# A nanobody against a bacterial SH3 domain

The target was a bacterial SH3 domain from Micromonospora narathiwatensis: MPNLDDGYDSVLGAGSTGLALRTGPHVSCGLILRIPEGRIVGLQCYQQGDVVNQVPTWSAVNFQGNPGWVSDAYLKRGGSYDYCGDEGW

The starting binder was a nanobody (VHH): QVQLQESGGGLVQAGGSLRLSCAASERTLDTYNMGWFRQAPGREREFLAQIYSADGFTYYAESVKDRTTISRDNAKNTVYLEMNNLNADDTGIYFCAAGRGNYPTRPDLYDYWGQGTQVTVSS

Here is the predicted structure of the unmutated complex.
Amino acid sequence: MPNLDDGYDSVLGAGSTGLALRTGPHVSCGLILRIPEGRIVGLQCYQQGDVVNQVPTWSAVNFQGNPGWVSDAYLKRGGSYDYCGDEGW
Amino acid sequence: QVQLQESGGGLVQAGGSLRLSCAASERTLDTYNMGWFRQAPGREREFLAQIYSADGFTYYAESVKDRTTISRDNAKNTVYLEMNNLNADDTGIYFCAAGRGNYPTRPDLYDYWGQGTQVTVSS
Repeated sequence: MPNLDDGYDSVLGAGSTGLALRTGPHVSCGLILRIPEGRIVGLQCYQQGDVVNQVPTWSAVNFQGNPGWVSDAYLKRGGSYDYCGDEGW
Repeated sequence: QVQLQESGGGLVQAGGSLRLSCAASERTLDTYNMGWFRQAPGREREFLAQIYSADGFTYYAESVKDRTTISRDNAKNTVYLEMNNLNADDTGIYFCAAGRGNYPTRPDLYDYWGQGTQVTVSS
């Protein structure tokens, strides 16, 4: 199996507030920072979490060296295609 | 190349049920999230349901979630949509779609579409 490149995505629809980067895939998880509209994140994997704007999945991402979780609702390509699995996050 | 073919449409009496099938190319269900949309005349395509390829998780539009079921049979490469308690507002063309993205409600993230099957609900 070749290594899969998780690829990149960009913030879309987060407005002037920006996209919350959180410690987990829930709106109650701690806020690490907010990613400005149009910025690029590195995708790692996705998991189900709180439904945000009719999207039930979140991506684990890296933004400028900061790992965390963002709602797929605000990612232009819809987030990571790679499922994280059921444990360890 | 993914090919999708819907079937099971037609005339249904109000209060009845629809049961649609989407026959997909071999190995499609292993790779693609599968969704159902519908389109009434003069309206945009409306998301109904998606089933995720990786884990079979299902997600439904709020407006129909209490009467709708999406399911799949991987051995037959087929996805199903069942909707109960139909009314005139359910009339339209029903589409099956396949995509890699996880954002279920955006038609632009689905790469392949079936031709659609007409469902008409009579009173």

The site lay mostly on target loops, one carrying Gln54, Val55 and Pro56 and another region running from Asp72 to Tyr83, with Tyr46, Gln48 and Thr57 contributed by strands. The nanobody's CDR2 loop covered Pro56 and its surroundings and reached Tyr83, while CDR3 stretched from Val55 across to Arg77 and Tyr81. Residues are numbered sequentially along each chain, without an antibody numbering scheme.

All structures and binding outcomes described here were estimated by computation, and none was measured. Each variant was made from the working design, meaning the best one so far, and compared with it.

## CDR2 and CDR3 beside Tyr81, Val55 and Gln54

The first variant combined Tyr32 to His, Ser53 to Lys and Tyr103 to Ala, and the modelled interaction became much stronger. Ser53 had made no steady contact, whereas Lys53 lay against the target's Tyr81 and hydrogen-bonded to its backbone, probably because the longer side chain could span the gap. Ala103 kept the tyrosine's contact with target Val55 but gave up Ala73. Position 32 had no lasting contact in either form.

Nearby, the binder's Asn102 gained hydrogen bonds to target Asp72 and the Gly78 backbone, which suggests that removing the bulky ring let CDR3 settle. Binder Tyr59 lost its hydrogen bond to the backbone of target Gln54. All three mutations were carried forward, their separate contributions unknown.

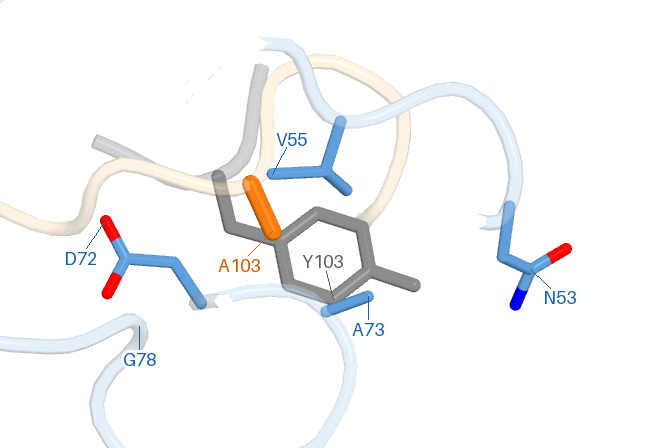
Tyr103 to Ala, with the old side chain in gray, the new one in orange and target residues including Val55, Asp72, Ala73 and Gly78 in blue. The close-ups each come from a single predicted structure, whose polar contacts are dashed; the text follows the consensus of the predictions, so the two can differ.

Thr105 to His with Pro107 to Leu was computed to be favorable. His105 rested on the target's Gln54 just as threonine had, and neither residue at 107 held a contact with the target. The contacts therefore did not explain the gain. Both mutations joined the working design.

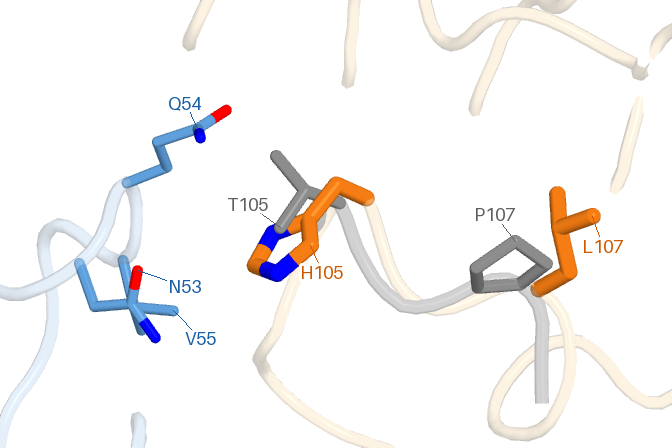
Thr105 to His and Pro107 to Leu, shown with target Asn53, Gln54 and Val55.

## The aromatic face over Pro56 and the CDR3 arginines

Tyr52 to Phe, Tyr59 to Phe and Arg100 to Thr together left the modelled interaction essentially unchanged. The phenylalanines inherited the tyrosines' target partners: Tyr46, Pro56 and Thr57 for position 52, and Val51, Gln54 and Pro56 for position 59. Thr100 still met target Tyr81, the backbone of binder Thr31 gained a hydrogen bond to that tyrosine, and Ala103 sat more firmly on target Val55. The two hydroxyl groups thus seemed dispensable, although gains and losses could have cancelled. The working design stayed as it was.

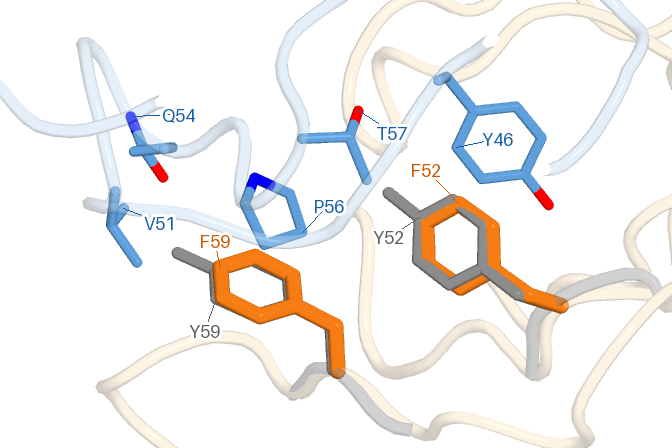
Tyr52 to Phe and Tyr59 to Phe beside target Tyr46, Val51, Gln54, Pro56 and Thr57.

With Tyr52 to Met and Arg106 to Trp, the modelled interaction became much weaker. No reliable bound structure emerged, so only the old contacts could be examined. Methionine removed the flat ring that had covered target Tyr46, Pro56 and Thr57. Arg106 had hydrogen-bonded to the backbone of target Leu75 and Lys76, an arrangement that a rigid indole would be unlikely to reproduce. Either loss could have been responsible, and the variant was discarded.

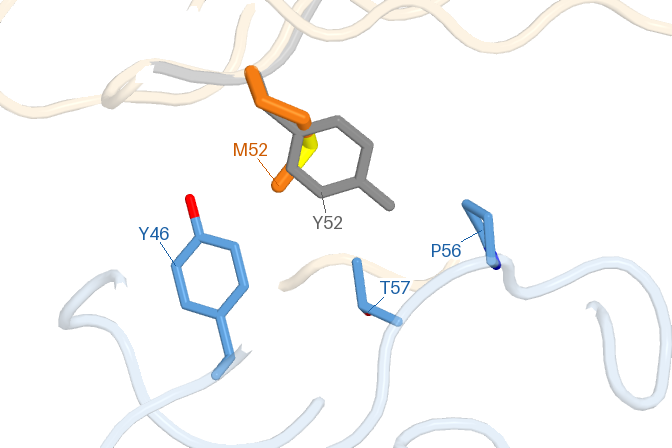
Tyr52 to Met, superimposed on the earlier design's pose, with target Tyr46, Pro56 and Thr57.

The combination of Leu29 to Asp, Ala54 to Ser and Arg100 to Glu was computed to be unfavorable. Position 29 stayed out of steady contact, Ser54 only grazed the target Tyr83 that alanine had rested on, and Glu100 remained against target Tyr81. Binder Tyr59 recovered its backbone hydrogen bond to target Gln54, but Tyr52 lost target Tyr46 and Asn102 lost a hydrogen bond to the target's Gly78 backbone. Adding negative charge opposite an acidic target may also have been costly. None of these mutations was kept.

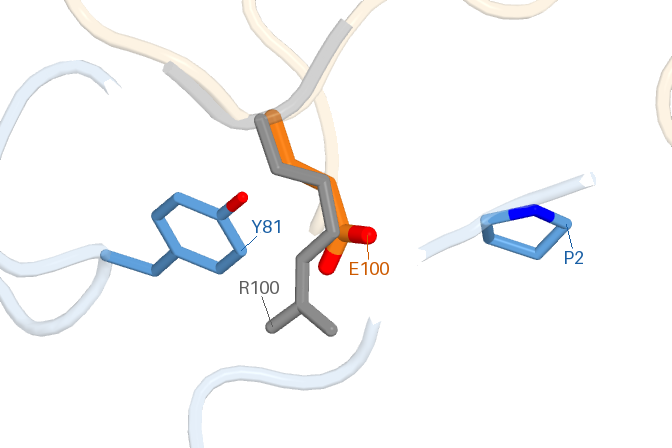
Arg100 to Glu, shown with target Pro2 and Tyr81.

## The surface between Val55 and Gly78

Ala103 to Glu, paired with His105 to Thr, weakened the modelled interaction sharply. Ala103 had by then only brushed target Val55, and His105 had lain on Gln54. The new contacts were unknown because the variant could not be placed with confidence. Threonine had been accommodated at 105 earlier, so suspicion fell mainly on the glutamate, whose charge would have approached the target's nonpolar Val55 and acidic Asp72. The pair was dropped.

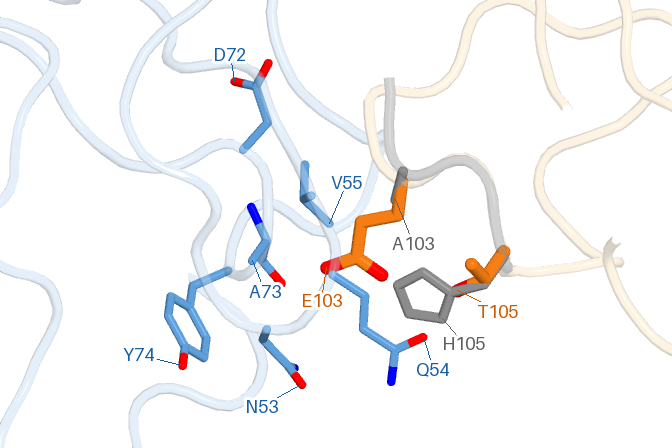
Ala103 to Glu and His105 to Thr, superimposed on the earlier design's pose, near target Gln54, Val55, Asp72 and Ala73.

Lys53 to Arg together with Ala103 to Ile made the modelled interaction stronger. Arginine preserved both the packing and the backbone hydrogen bond at target Tyr81. The visible difference lay at 103, where isoleucine replaced alanine's marginal contact with packing against target Val55, Asp72, Ala73 and Gly78. A branched aliphatic side chain appeared to fill this space without disturbing its neighbor Asn102, though arginine may have shared the credit. This variant became the working design.

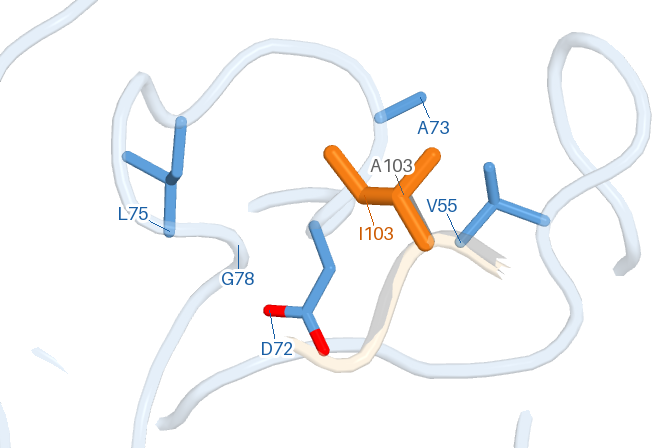
Ala103 to Ile among target Val55, Asp72, Ala73, Leu75 and Gly78.

Arg53 to Lys with Ile103 to Thr was computed to be strongly unfavorable. Lys53 kept the hydrogen bond to the target's Tyr81 backbone but no longer packed against that residue. Thr103 retained only Val55 of isoleucine's target partners, and binder Asn102 lost a hydrogen bond to the Gly78 backbone. Threonine is branched like isoleucine, but it was probably too short and polar to stand in for it. The working design was retained.

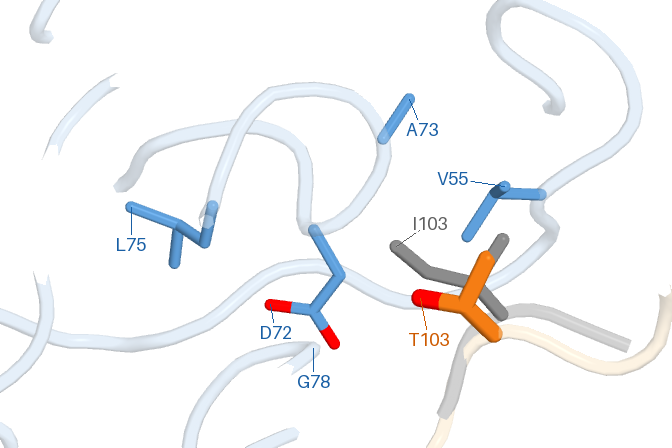
Ile103 to Thr, with target Val55, Asp72, Ala73 and Gly78.

When Arg100 to Gly was combined with Ile103 to Gly, the modelled interaction grew far weaker. Position 100 was left with only a trace of its contact with target Tyr81, and position 103 with a faint touch on target Val55. Besides removing packing surface, the glycines may have made CDR3 more flexible and so more costly to order on binding. Neither was carried forward.

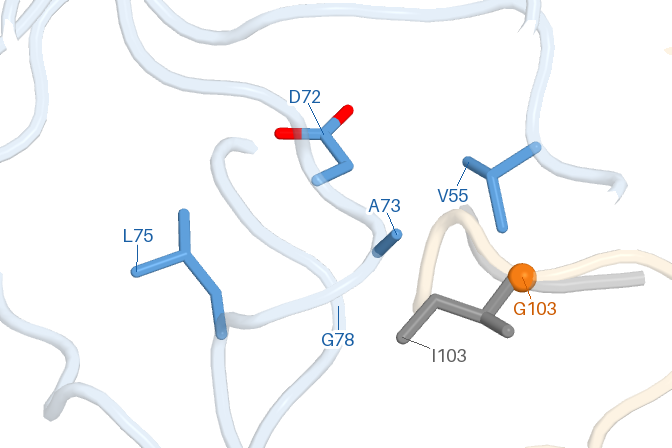
Ile103 to Gly beside target Val55, Asp72, Ala73 and Gly78.

## The flanks at Gln48 and Arg77

Phe57 to Met and Leu109 to Asn gave a weaker modelled interaction. Phe57 had touched both Gln48 and Pro56 of the target, whereas methionine reached only Gln48, and the hydrogen bond from binder Asp55 to Gln48 disappeared. On the other flank, Leu109 had leaned on target Arg77, but the polar asparagine merely skimmed Arg77 and Gly78. Packing had thinned at both positions, and the variant was set aside.

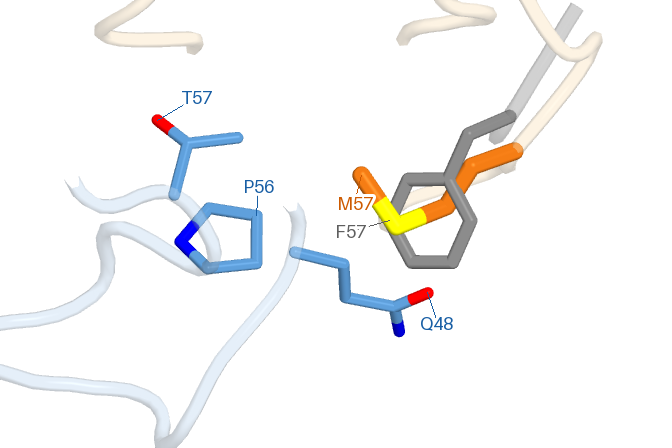
Phe57 to Met, shown with target Gln48, Pro56 and Thr57.

A variant carrying Arg100 to Val, His105 to Arg and Leu109 to Tyr was computed to be highly unfavorable. The original residues had rested on target Tyr81, Gln54 and Arg77, respectively, and the prediction gave no dependable arrangement for their replacements. Shorter reach at 100 or crowding at 105 or 109 were possible causes, but could not be distinguished. The working design did not change.

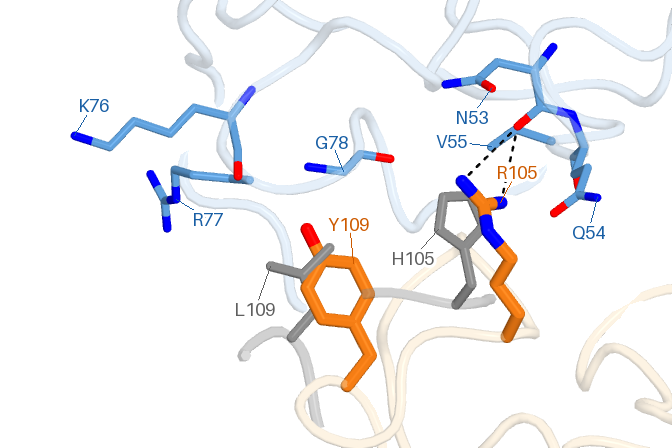
Leu109 to Tyr and His105 to Arg near target Gln54, Val55, Lys76 and Arg77.

Tyr52 to Trp with Phe57 to Met greatly weakened the modelled interaction. Both original rings had lain against target Pro56, and without them the binding geometry was uncertain. Methionine at 57 had previously still allowed a defined complex, which suggested that the larger tryptophan fitted poorly over target Tyr46, Pro56 and Thr57. The mutations were not adopted.

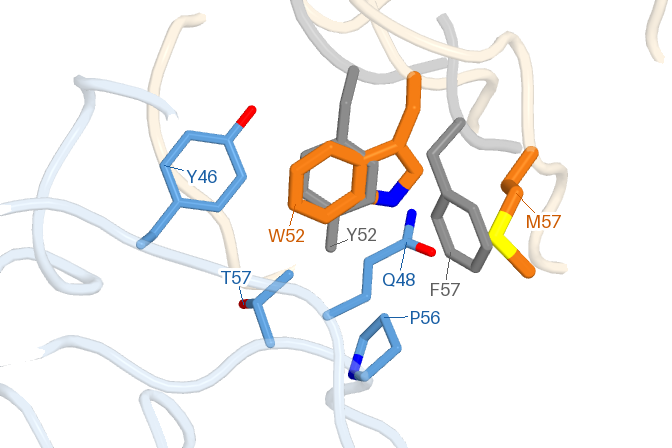
Tyr52 to Trp and Phe57 to Met beside target Tyr46, Gln48, Pro56 and Thr57.

With Asp55 to Gly and Phe57 to Leu, the modelled interaction got stronger. Leucine held both of phenylalanine's target partners, Gln48 and Pro56, so those contacts did not require an aromatic ring. Gly55 gave up the hydrogen bond to target Gln48 and most of the contact with Tyr83, while binder Tyr52 and Asn102 both lost target Tyr46. These losses could not account for an improvement. Removing a negative charge near an acidic target, or freeing the CDR2 backbone, might have done so. Both mutations entered the working design.

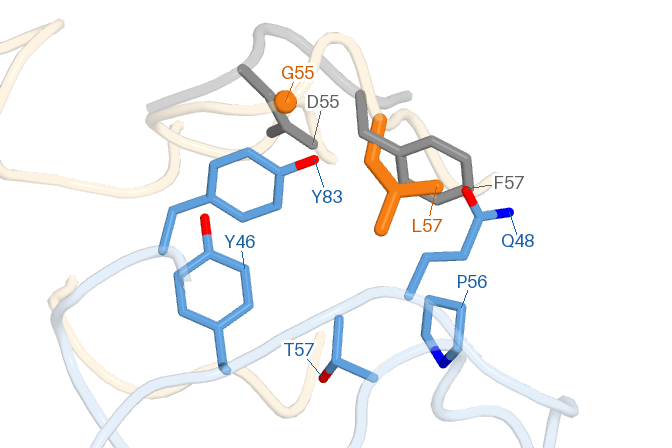
Phe57 to Leu and Asp55 to Gly, with target Tyr46, Gln48, Pro56 and Tyr83.

## From Val55 and Pro56 across to Tyr81 and Tyr83

Arg53 to Lys alongside Tyr59 to Met was computed to be unfavorable. Here lysine reproduced arginine's contacts with target Tyr81. Met59 kept target Gln54 and Pro56 but lost Val51, and the binder's Pro104 came away from Pro56. A broad ring at 59 seemed to cover this patch better than a flexible chain, although a cost from lysine could not be excluded. Arg53 and Tyr59 stayed.

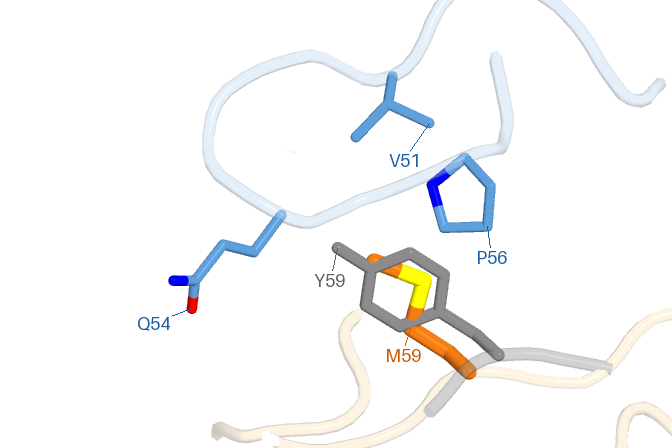
Tyr59 to Met beside target Val51, Gln54 and Pro56.

Arg53 to Phe and Ile103 to Val made the modelled interaction much weaker. Phenylalanine, whose side chain has no hydrogen-bond donor, lost the bond to the target's Tyr81 backbone and hardly reached that residue. Valine, only one carbon smaller than isoleucine, kept target Val55 but lost Asp72, Ala73 and Gly78. Renewed contact between binder Asn102 and target Tyr46 evidently did not compensate, and the variant was rejected.

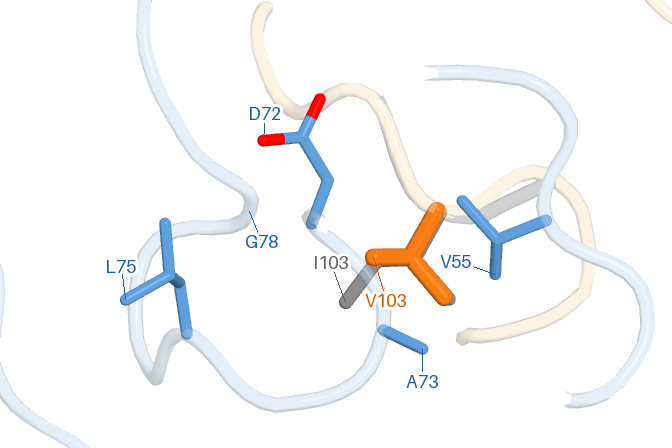
Ile103 to Val among target Val55, Asp72, Ala73 and Gly78.

Ala54 to Ser combined with Leu57 to Met was computed to be unfavorable. Serine maintained the contact with target Tyr83, while methionine again touched target Gln48 and missed Pro56. That lost packing was a plausible cause, since the binder otherwise gained a hydrogen bond from its Thr31 backbone to target Tyr81 and a contact from Asn102 to target Tyr46. Neither mutation was kept.

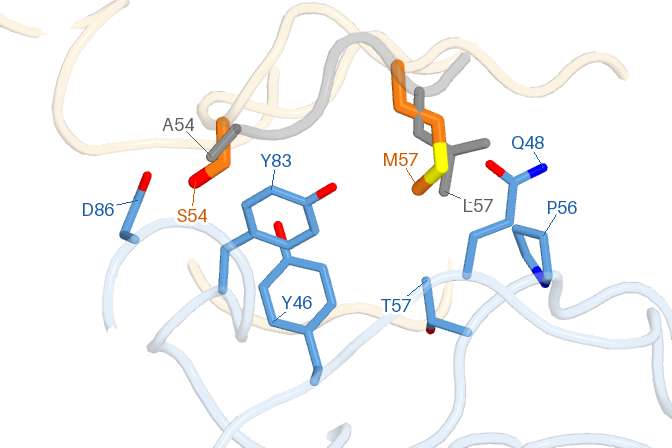
Leu57 to Met and Ala54 to Ser, shown with target Tyr46, Gln48, Pro56 and Tyr83.

## The interface as a whole

The best design carried Tyr32 to His, Ser53 to Arg, Asp55 to Gly, Phe57 to Leu, Tyr103 to Ile, Thr105 to His and Pro107 to Leu. Its interface was predicted with confidence, and its modelled interaction was much stronger than that of the starting nanobody.

Its sequence was: QVQLQESGGGLVQAGGSLRLSCAASERTLDTHNMGWFRQAPGREREFLAQIYRAGGLTYYAESVKDRTTISRDNAKNTVYLEMNNLNADDTGIYFCAAGRGNIPHRLDLYDYWGQGTQVTVSS

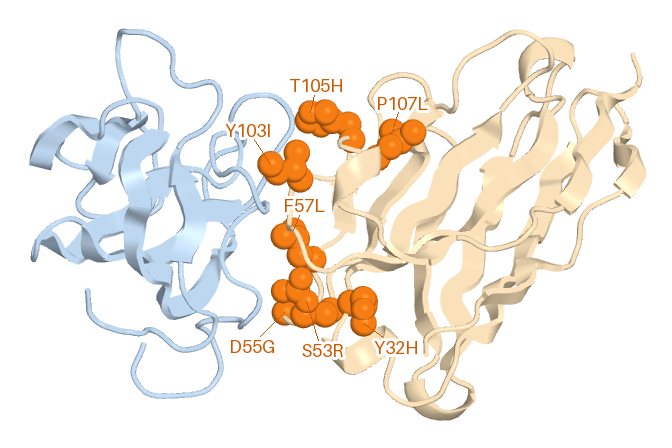
The final complex, with the target in pale blue, the binder in pale orange and the side chains that differ from the start as orange spheres.

In CDR3, the predictions favored isoleucine at 103, a nonpolar side chain long enough to span target Val55, Asp72, Ala73 and Gly78. Around it, Asn102 hydrogen-bonded to target Asp72 and the backbone of Gly78 and Ser80, and Arg106 to the backbone of Leu75 and Lys76. Pro104 covered target Val55 and Pro56, Leu109 met Arg77, and Arg100 lay on Tyr81, a role in which threonine also appeared acceptable.

In CDR2, they favored a long hydrogen-bond donor at 53, preferably arginine, to reach the target's Tyr81 backbone. Target Pro56 was best enclosed by tyrosine or phenylalanine at 52 and 59 and by leucine or phenylalanine at 57, with leucine faring better in the company of Gly55. Alanine suited position 54, against target Tyr83.

The predictions disfavored variants with glutamate at 103 or anything smaller in place of its isoleucine, methionine or tryptophan at 52, phenylalanine at 53, serine at 54, methionine at 57 or 59, replacements for Arg106 or Leu109, or added negative charge. Because mutations always came in groups, each preference remains an inference, best supported where it recurred, as at positions 57 and 103.